Mutations in a nanobody against the transcriptional regulator Cro

Target, the DNA-binding transcriptional regulator Cro: MKTQDAIDYFKTKAALAKAFTPPLTRGAITHWANDGHLPRGRAFELQLITKGKLKVDLSVYETEHPKTAA

Starting nanobody (VHH): EVQLVESGGGLVQPGGSLRLSCAASGGTISNWIIGWFRQAPGKEREFVAAIRVADGITAYADSVKGRFTISADNSKNTAYLQMNSLKPEDTAVYYCAKLSDDGFGDWGQGTLVTVSS

Predicted starting complex, target first:
Amino acid sequence: MKTQDAIDYFKTKAALAKAFTPPLTRGAITHWANDGHLPRGRAFELQLITKGKLKVDLSVYETEHPKTAA
Amino acid sequence: EVQLVESGGGLVQPGGSLRLSCAASGGTISNWIIGWFRQAPGKEREFVAAIRVADGITAYADSVKGRFTISADNSKNTAYLQMNSLKPEDTAVYYCAKLSDDGFGDWGQGTLVTVSS
Repeated sequence: MKTQDAIDYFKTKAALAKAFTPPLTRGAITHWANDGHLPRGRAFELQLITKGKLKVDLSVYETEHPKTAA
Repeated sequence: EVQLVESGGGLVQPGGSLRLSCAASGGTISNWIIGWFRQAPGKEREFVAAIRVADGITAYADSVKGRFTISADNSKNTAYLQMNSLKPEDTAVYYCAKLSDDGFGDWGQGTLVTVSS
């Protein structure tokens, strides 16, 4: 998820920062704006909040698979 | 260290109900996002439901909407998945996980749900 797309949805960096729990600062949003994208977990939090209007591929949020039966 | 432990799985008839528990340790769930996932034999793990505990916002996979309800109880530091109107295709090992910046992690060991007549 591009940081600018999230900012555009919420209209301001301040409004975007307040959407997270606990709320973040505008400084954190500015850091991600410089990176160009949100961390994967924060992108999922926004997908949850926006009821899917901001989308991420949920399959890419698995950081670890359960052990396969050996 | 964050640990999640699933419980409540078992054998149930089609149309039956079960409630799964996801007991947390190593922190309080009040600011967490907890998700439930499931993996049937020979299939990839799939998303089932998630909750942002602080305000109760939820999301569900389309395959479970209207049948499953995710919830949390801060006093017990536990998330729950109420599963109603169970179908044979709901048969899977169910896992809970905590959301971090890298995605869902801190996976529990899983609890088996078998739906069979």

The site comprised Cro's helical residues A19, R40, G41, R42, F44, E45, L48 and I49 and loop residues F20, T21, P39 and K51. Numbering is sequential along each chain, not an antibody scheme. All structures and binding outcomes were computed, and none was measured. Each candidate carried mutations in the binder and was compared with the reference, the best design up to that point.

Candidate 1. With R52->K, T58->Y and D101->W, predicted association with Cro deteriorated. In the reference, CDR2's R52 hydrogen-bonded to Cro's T21 and A19 backbone and formed a salt bridge with its E45. Lysine keeps the charge but offers fewer hydrogen-bonding directions. No reliable pose emerged, so the new contacts were unknown.

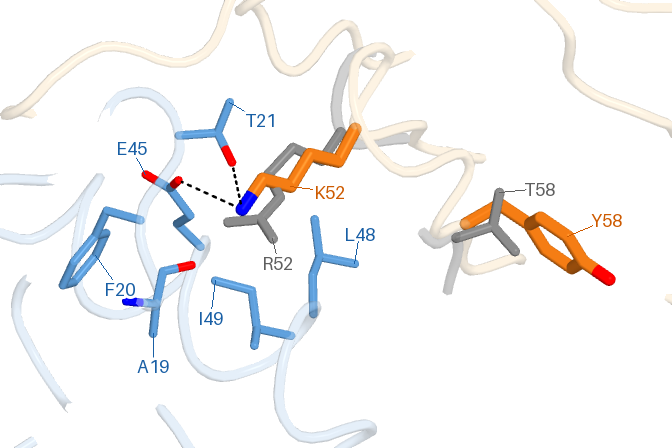
R52->K and T58->Y near Cro's A19, T21 and E45, with old side chains gray, new ones orange and target residues blue. Throughout, dashed lines are the polar contacts of just the one model drawn; only those that persist from model to model count as bonds in the text.

Candidate 2. N31->L, I33->A, I51->P and T58->N were evaluated, giving a much looser predicted binder. CDR1's N31 had rested on Cro's P22, and I33 on its E45 and L48. The complex could not be modelled confidently, but alanine may have shortened that packing and proline strained the CDR2 strand.

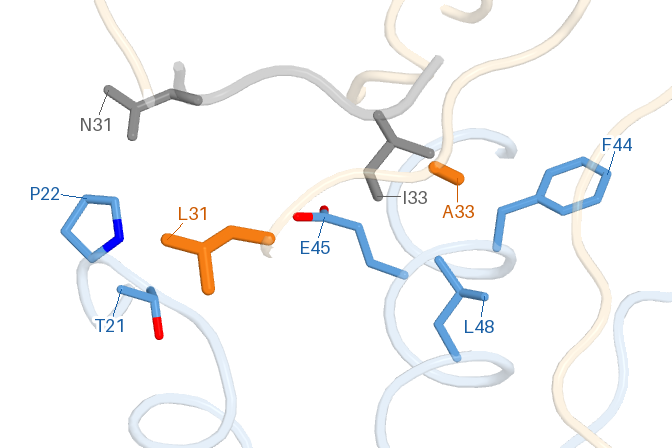
I33->A and N31->L near Cro's P22, E45 and L48.

Candidate 3. Applied to the reference, L99->F, D101->G, G103->D and F104->E disfavored predicted binding, leaving no dependable pose. CDR3's L99 and F104 had both lain against Cro's F44. Glutamate at 104 probably made a poor partner for that ring, and glycine could not keep D101's salt bridge to Cro's R42.

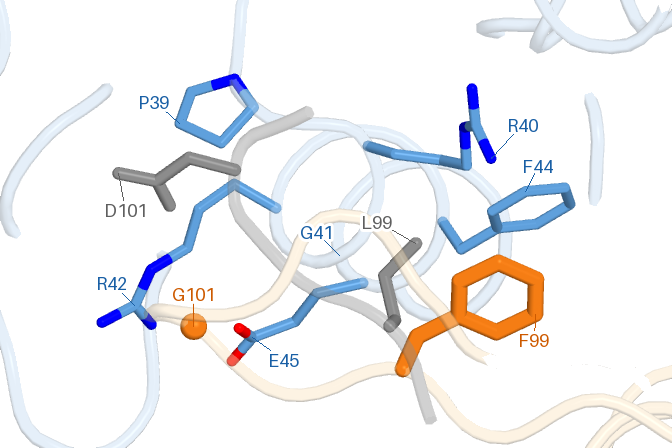
L99->F and D101->G near Cro's G41, R42 and F44.

Candidate 4. For A50->S, T58->D, D101->I and F104->W, predicted affinity improved greatly, and this became the reference. In a shifted pose, D58 kept its backbone hydrogen bond to Cro's K51 and added a salt bridge. I101 gave up the salt bridge to Cro's R42 and the backbone bond to its R40, but packed on its P39 and stayed bonded to its G41. W104 set a larger ring against Cro's F44, which binder positions 47 and 50 no longer covered. Charge pairing and nonpolar packing plausibly helped, though no mutation was isolated.

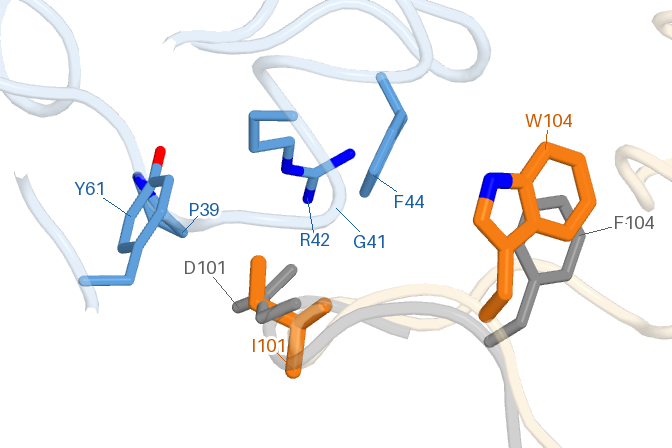
D101->I and F104->W near Cro's P39, G41, R42 and F44.

Candidate 5. With R52->S, A59->V and G103->F, modelled association deteriorated sharply, and the pose was uncertain. Binder A59 and G103 had only grazed Cro. Serine is uncharged and probably too short to span Cro's A19, T21 and E45 as R52 had.

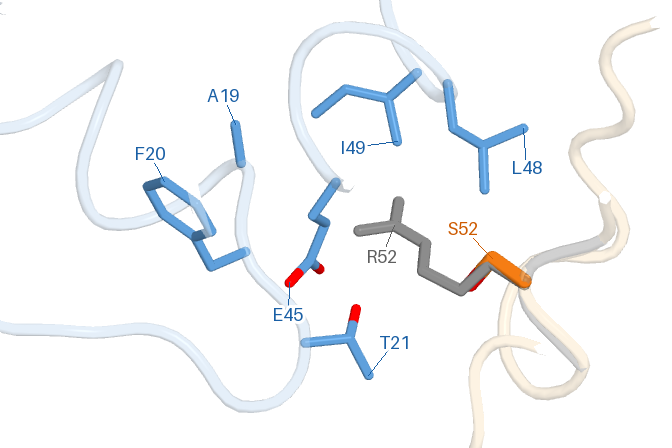
R52->S laid onto the reference pose near Cro's A19, T21 and E45.

Candidate 6. I57->V, A59->G and D102->E together gave a tighter predicted binder, which became the reference. In CDR2, I57 had packed on Cro's I49 and K51, whereas V57 sat on its L48 and I49, an aliphatic pair suited to valine. Binder I33 lost its packing on Cro's L48. Positions 59 and 102 remained peripheral, so the contacts explained the gain only in part.

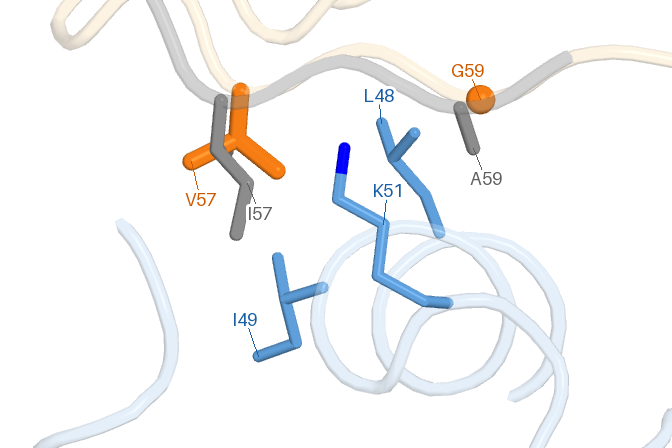
I57->V and A59->G near Cro's L48, I49 and K51.

Candidate 7. Introducing I51->E, R52->N and E102->Y strongly disfavored predicted binding and gave no trustworthy pose. Asparagine could not reproduce R52's salt bridge with Cro's E45. Binder I51 had hardly touched Cro, so a charge there may instead have disturbed the nanobody's own packing.

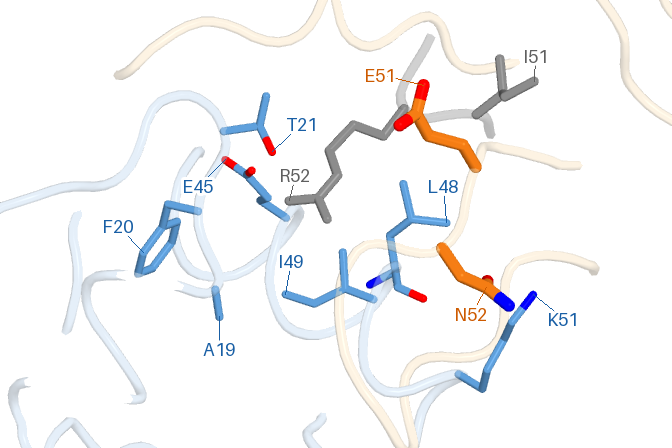
R52->N and I51->E laid onto the reference pose near Cro's T21, E45 and L48.

Candidate 8. For D58->T, I101->G and W104->N, computed affinity declined steeply. The pose shifted, and N104 left Cro's F44 to hydrogen-bond with its H65 and R40 backbone. T58 lost Cro's K51, G101 lost its P39, and the unchanged R52 lost its A19 and T21. New framework packing, including binder F37 on Cro's F44, apparently did not compensate.

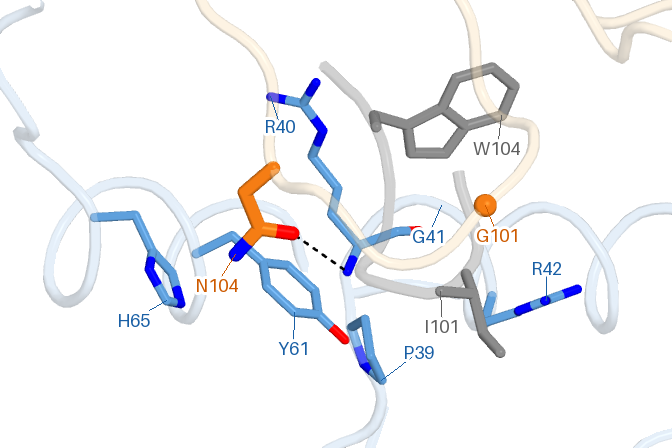
W104->N and I101->G, with the old binder laid onto the new pose, near Cro's P39, R40 and H65.

Candidate 9. With S50->I, A54->Q, G59->I and L99->K, predicted association weakened greatly. The mutated CDR2 positions had been marginal, whereas L99 had packed on Cro's G41, F44 and E45. Lysine may have suited that packing poorly, though there was no reliable model to check.

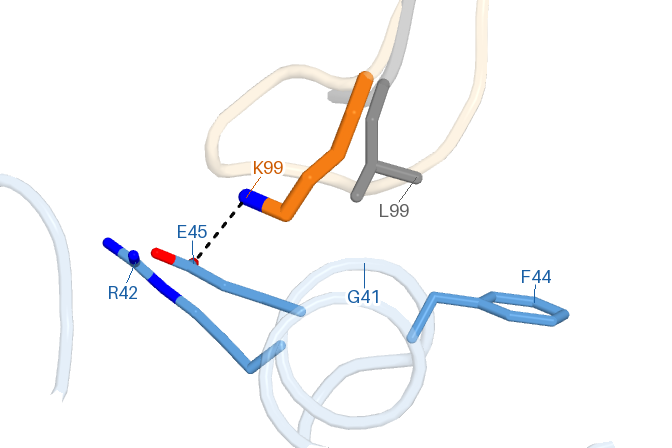
L99->K near Cro's G41, F44 and E45.

Candidate 10. I33->P, D58->E and S100->G were tested and yielded a far looser predicted binder, with no confident placement. Glutamate kept the charge that had paired D58 with Cro's K51, but added length. Proline in place of I33, which had packed on Cro's E45, could equally have been responsible.

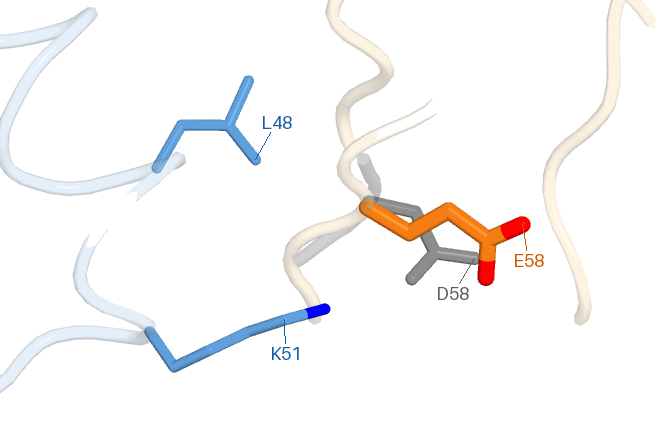
D58->E laid onto the reference pose near Cro's L48 and K51.

Candidate 11. Applied to the reference, V57->L, D58->T and I101->D strongly disfavored modelled binding. L57 still packed on Cro's L48 and I49. T58 kept the backbone bond to Cro's K51 but lost the salt bridge, while D101 traded packing on Cro's P39 for its original bonds to Cro's R40 and R42. This suggested that the D58 and I101 pair mattered, and that a salt bridge to Cro's R42 was no substitute.

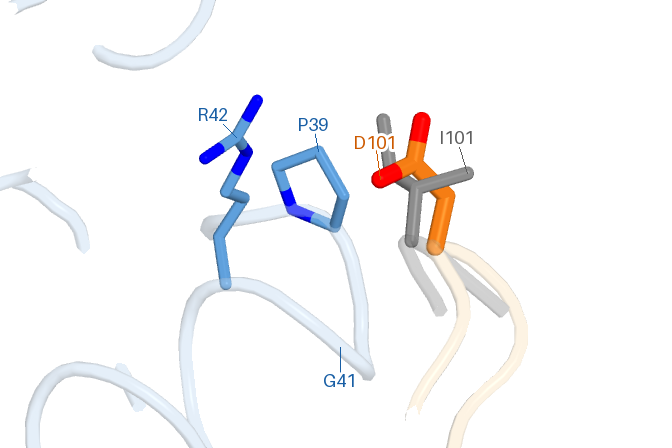
I101->D near Cro's P39, G41 and R42.

Candidate 12. For R52->Y, D58->F, I101->M and E102->Q, predicted affinity fell far below the reference. The nanobody docked differently, with Y52 on Cro's G41 and F44, F58 on its G41, R42 and E45, and M101 on its L48 and K51. This packing seemingly could not replace the salt bridges of R52 and D58.

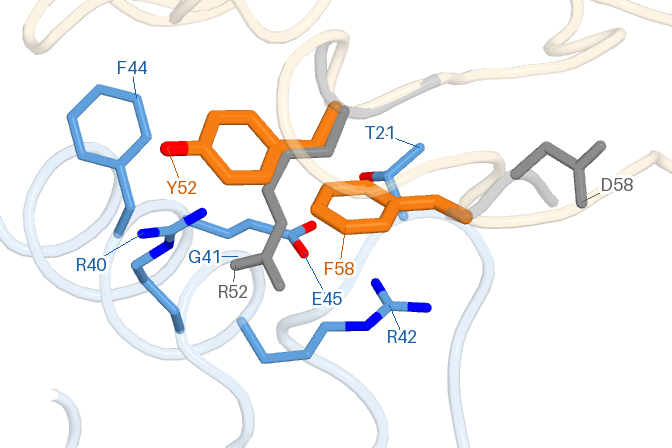
R52->Y and D58->F, with the old binder laid onto the new pose, near Cro's G41, R42, F44 and E45.

Candidate 13. With R52->K, S100->V and G103->L, computed association deteriorated severely, and no pose was credible. Binder S100 and G103 had merely brushed Cro near its G41. As in candidate 1, positive charge at 52 may have been insufficient without arginine's hydrogen bonds, although the bulkier CDR3 could also have interfered.

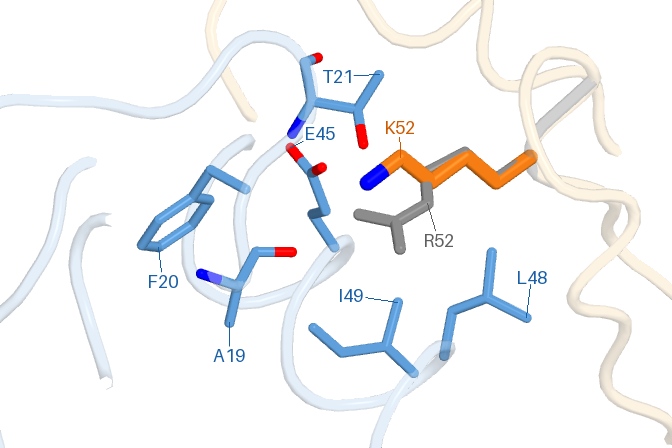
R52->K laid onto the reference pose near Cro's A19, T21 and E45.

Candidate 14. L99->I, E102->W and G103->A produced a much looser predicted binder of uncertain pose. Isoleucine is nonpolar but branches closer to the backbone than leucine, so it may have fitted Cro's G41, F44 and E45 less well. The previously slight contacts at 102 and 103 offered little explanation.

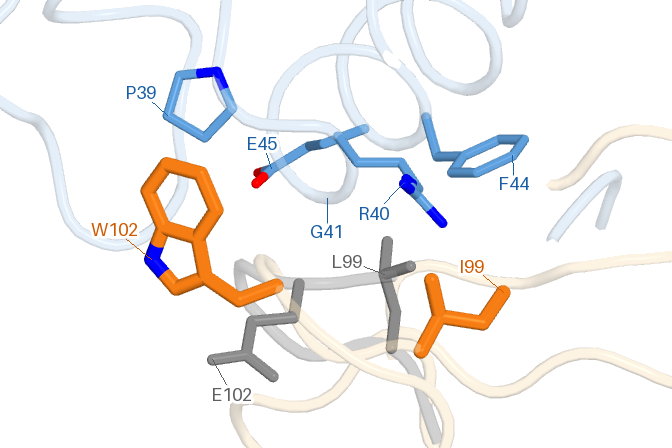
L99->I and E102->W laid onto the reference pose near Cro's R40, G41 and F44.

Candidate 15. Introducing R52->H, A54->L and L99->N heavily disfavored predicted binding, and the complex was not confidently placed. Histidine, shorter and mostly neutral, was unlikely to pair with Cro's E45 as arginine had. Asparagine offered Cro's F44 less nonpolar surface than leucine.

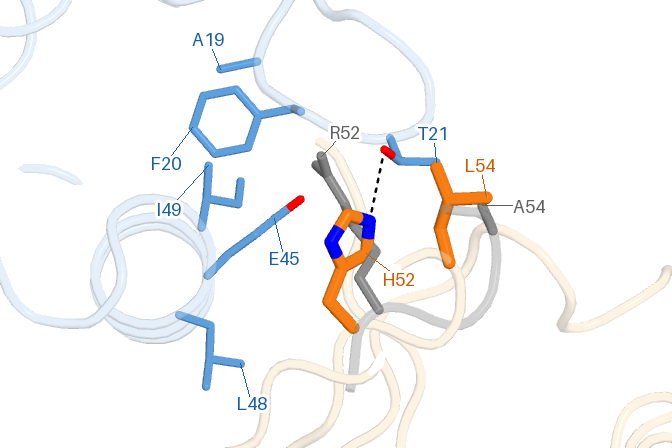
R52->H and A54->L near Cro's A19, T21 and E45.

Candidate 16. For S100->N, I101->L and W104->P, expected affinity dropped sharply. L101 retained Cro's P39 and G41 and also reached its R42, while P104 packed on its F44 and Y61. As the pose shifted, binder V57 lost Cro's I49 and binder I33 regained its L48. The contacts did not clearly explain the decline, though losing tryptophan's broad ring was a plausible cause.

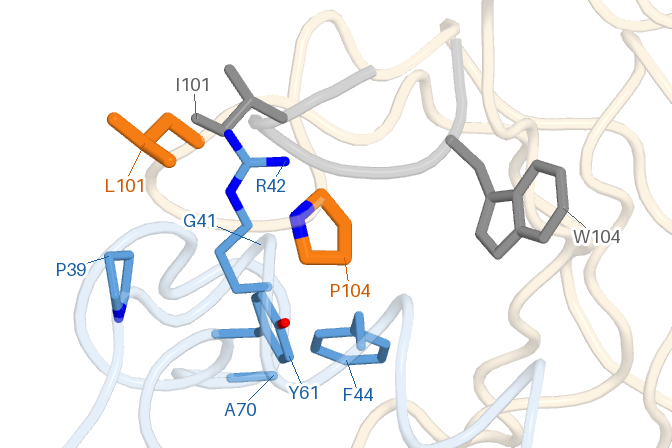
I101->L and W104->P near Cro's P39, F44 and Y61.

Candidate 17. With A54->R, D58->T, I101->G and E102->D, predicted association worsened greatly. R54 gained packing on Cro's T21, and D102 a backbone hydrogen bond to its R40. T58 and G101 kept their backbone bonds to Cro's K51 and G41, but the K51 salt bridge and P39 packing disappeared, again pointing to the side chains at 58 and 101.

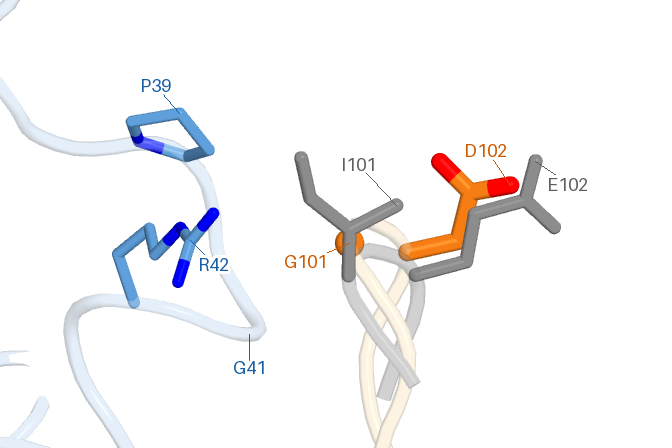
I101->G and E102->D near Cro's P39, G41 and R42.

Candidate 18. R52->Y, V57->A, I101->T and E102->N were evaluated, giving a far looser predicted binder with no dependable pose. Tyrosine removed the charge facing Cro's E45, while alanine and threonine probably offered less nonpolar surface to its L48, I49 and P39.

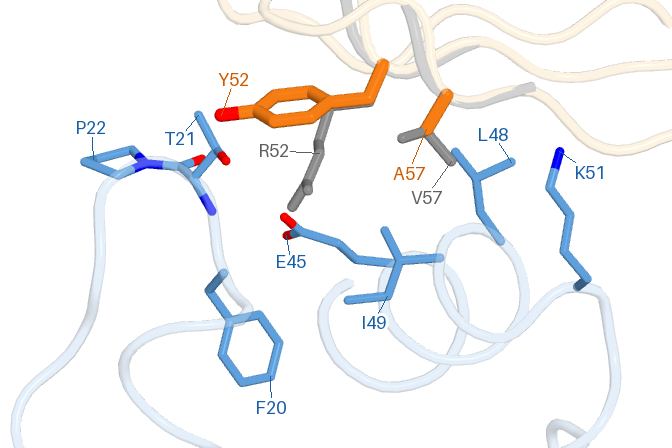
R52->Y and V57->A laid onto the reference pose near Cro's T21, E45, L48 and I49.

Candidate 19. Applied to the reference, G59->I, L99->R, S100->F and E102->S strongly disfavored computed binding, and the pose was unresolved. Of these positions, only L99 had packed firmly on Cro. Arginine there may have disrupted the fit against Cro's F44 and brought like charge near its R42.

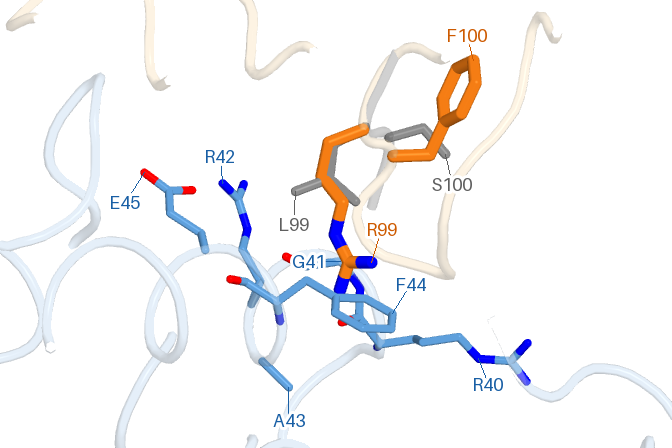
L99->R and S100->F laid onto the reference pose near Cro's G41, R42 and F44.

Candidate 6 was the best overall, combining A50->S, T58->D, D101->I and F104->W with I57->V, A59->G and D102->E. It was predicted to bind far better than the starting nanobody, with a moderately confident interface.

Final sequence: EVQLVESGGGLVQPGGSLRLSCAASGGTISNWIIGWFRQAPGKEREFVASIRVADGVDGYADSVKGRFTISADNSKNTAYLQMNSLKPEDTAVYYCAKLSIEGWGDWGQGTLVTVSS

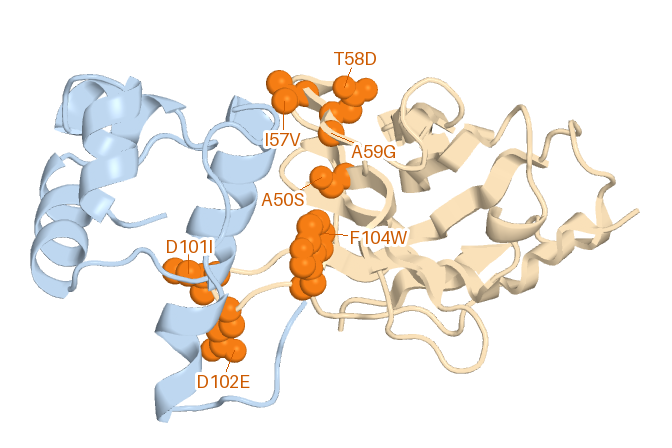
The final complex, with Cro pale blue, the nanobody pale orange and side chains that differ from the start as orange spheres.

The predictions favored a nanobody that combined two charged anchors with nonpolar packing. In CDR2, they favored arginine at 52 for Cro's A19, T21 and E45, aspartate at 58 for its K51, and valine at 57 for its L48 and I49. In CDR3, they favored leucine at 99 and tryptophan at 104 against Cro's F44, and isoleucine at 101 on its P39 with a backbone bond to its G41. CDR1's I33 added packing on Cro's E45.

The predictions disfavored every candidate that replaced R52 or L99, even conservatively, or gave up D58, I101 or W104. They also disfavored those with proline in these loops or added bulk at 59, 100 or 103. Because mutations always came in groups, these preferences remained inferences about individual positions.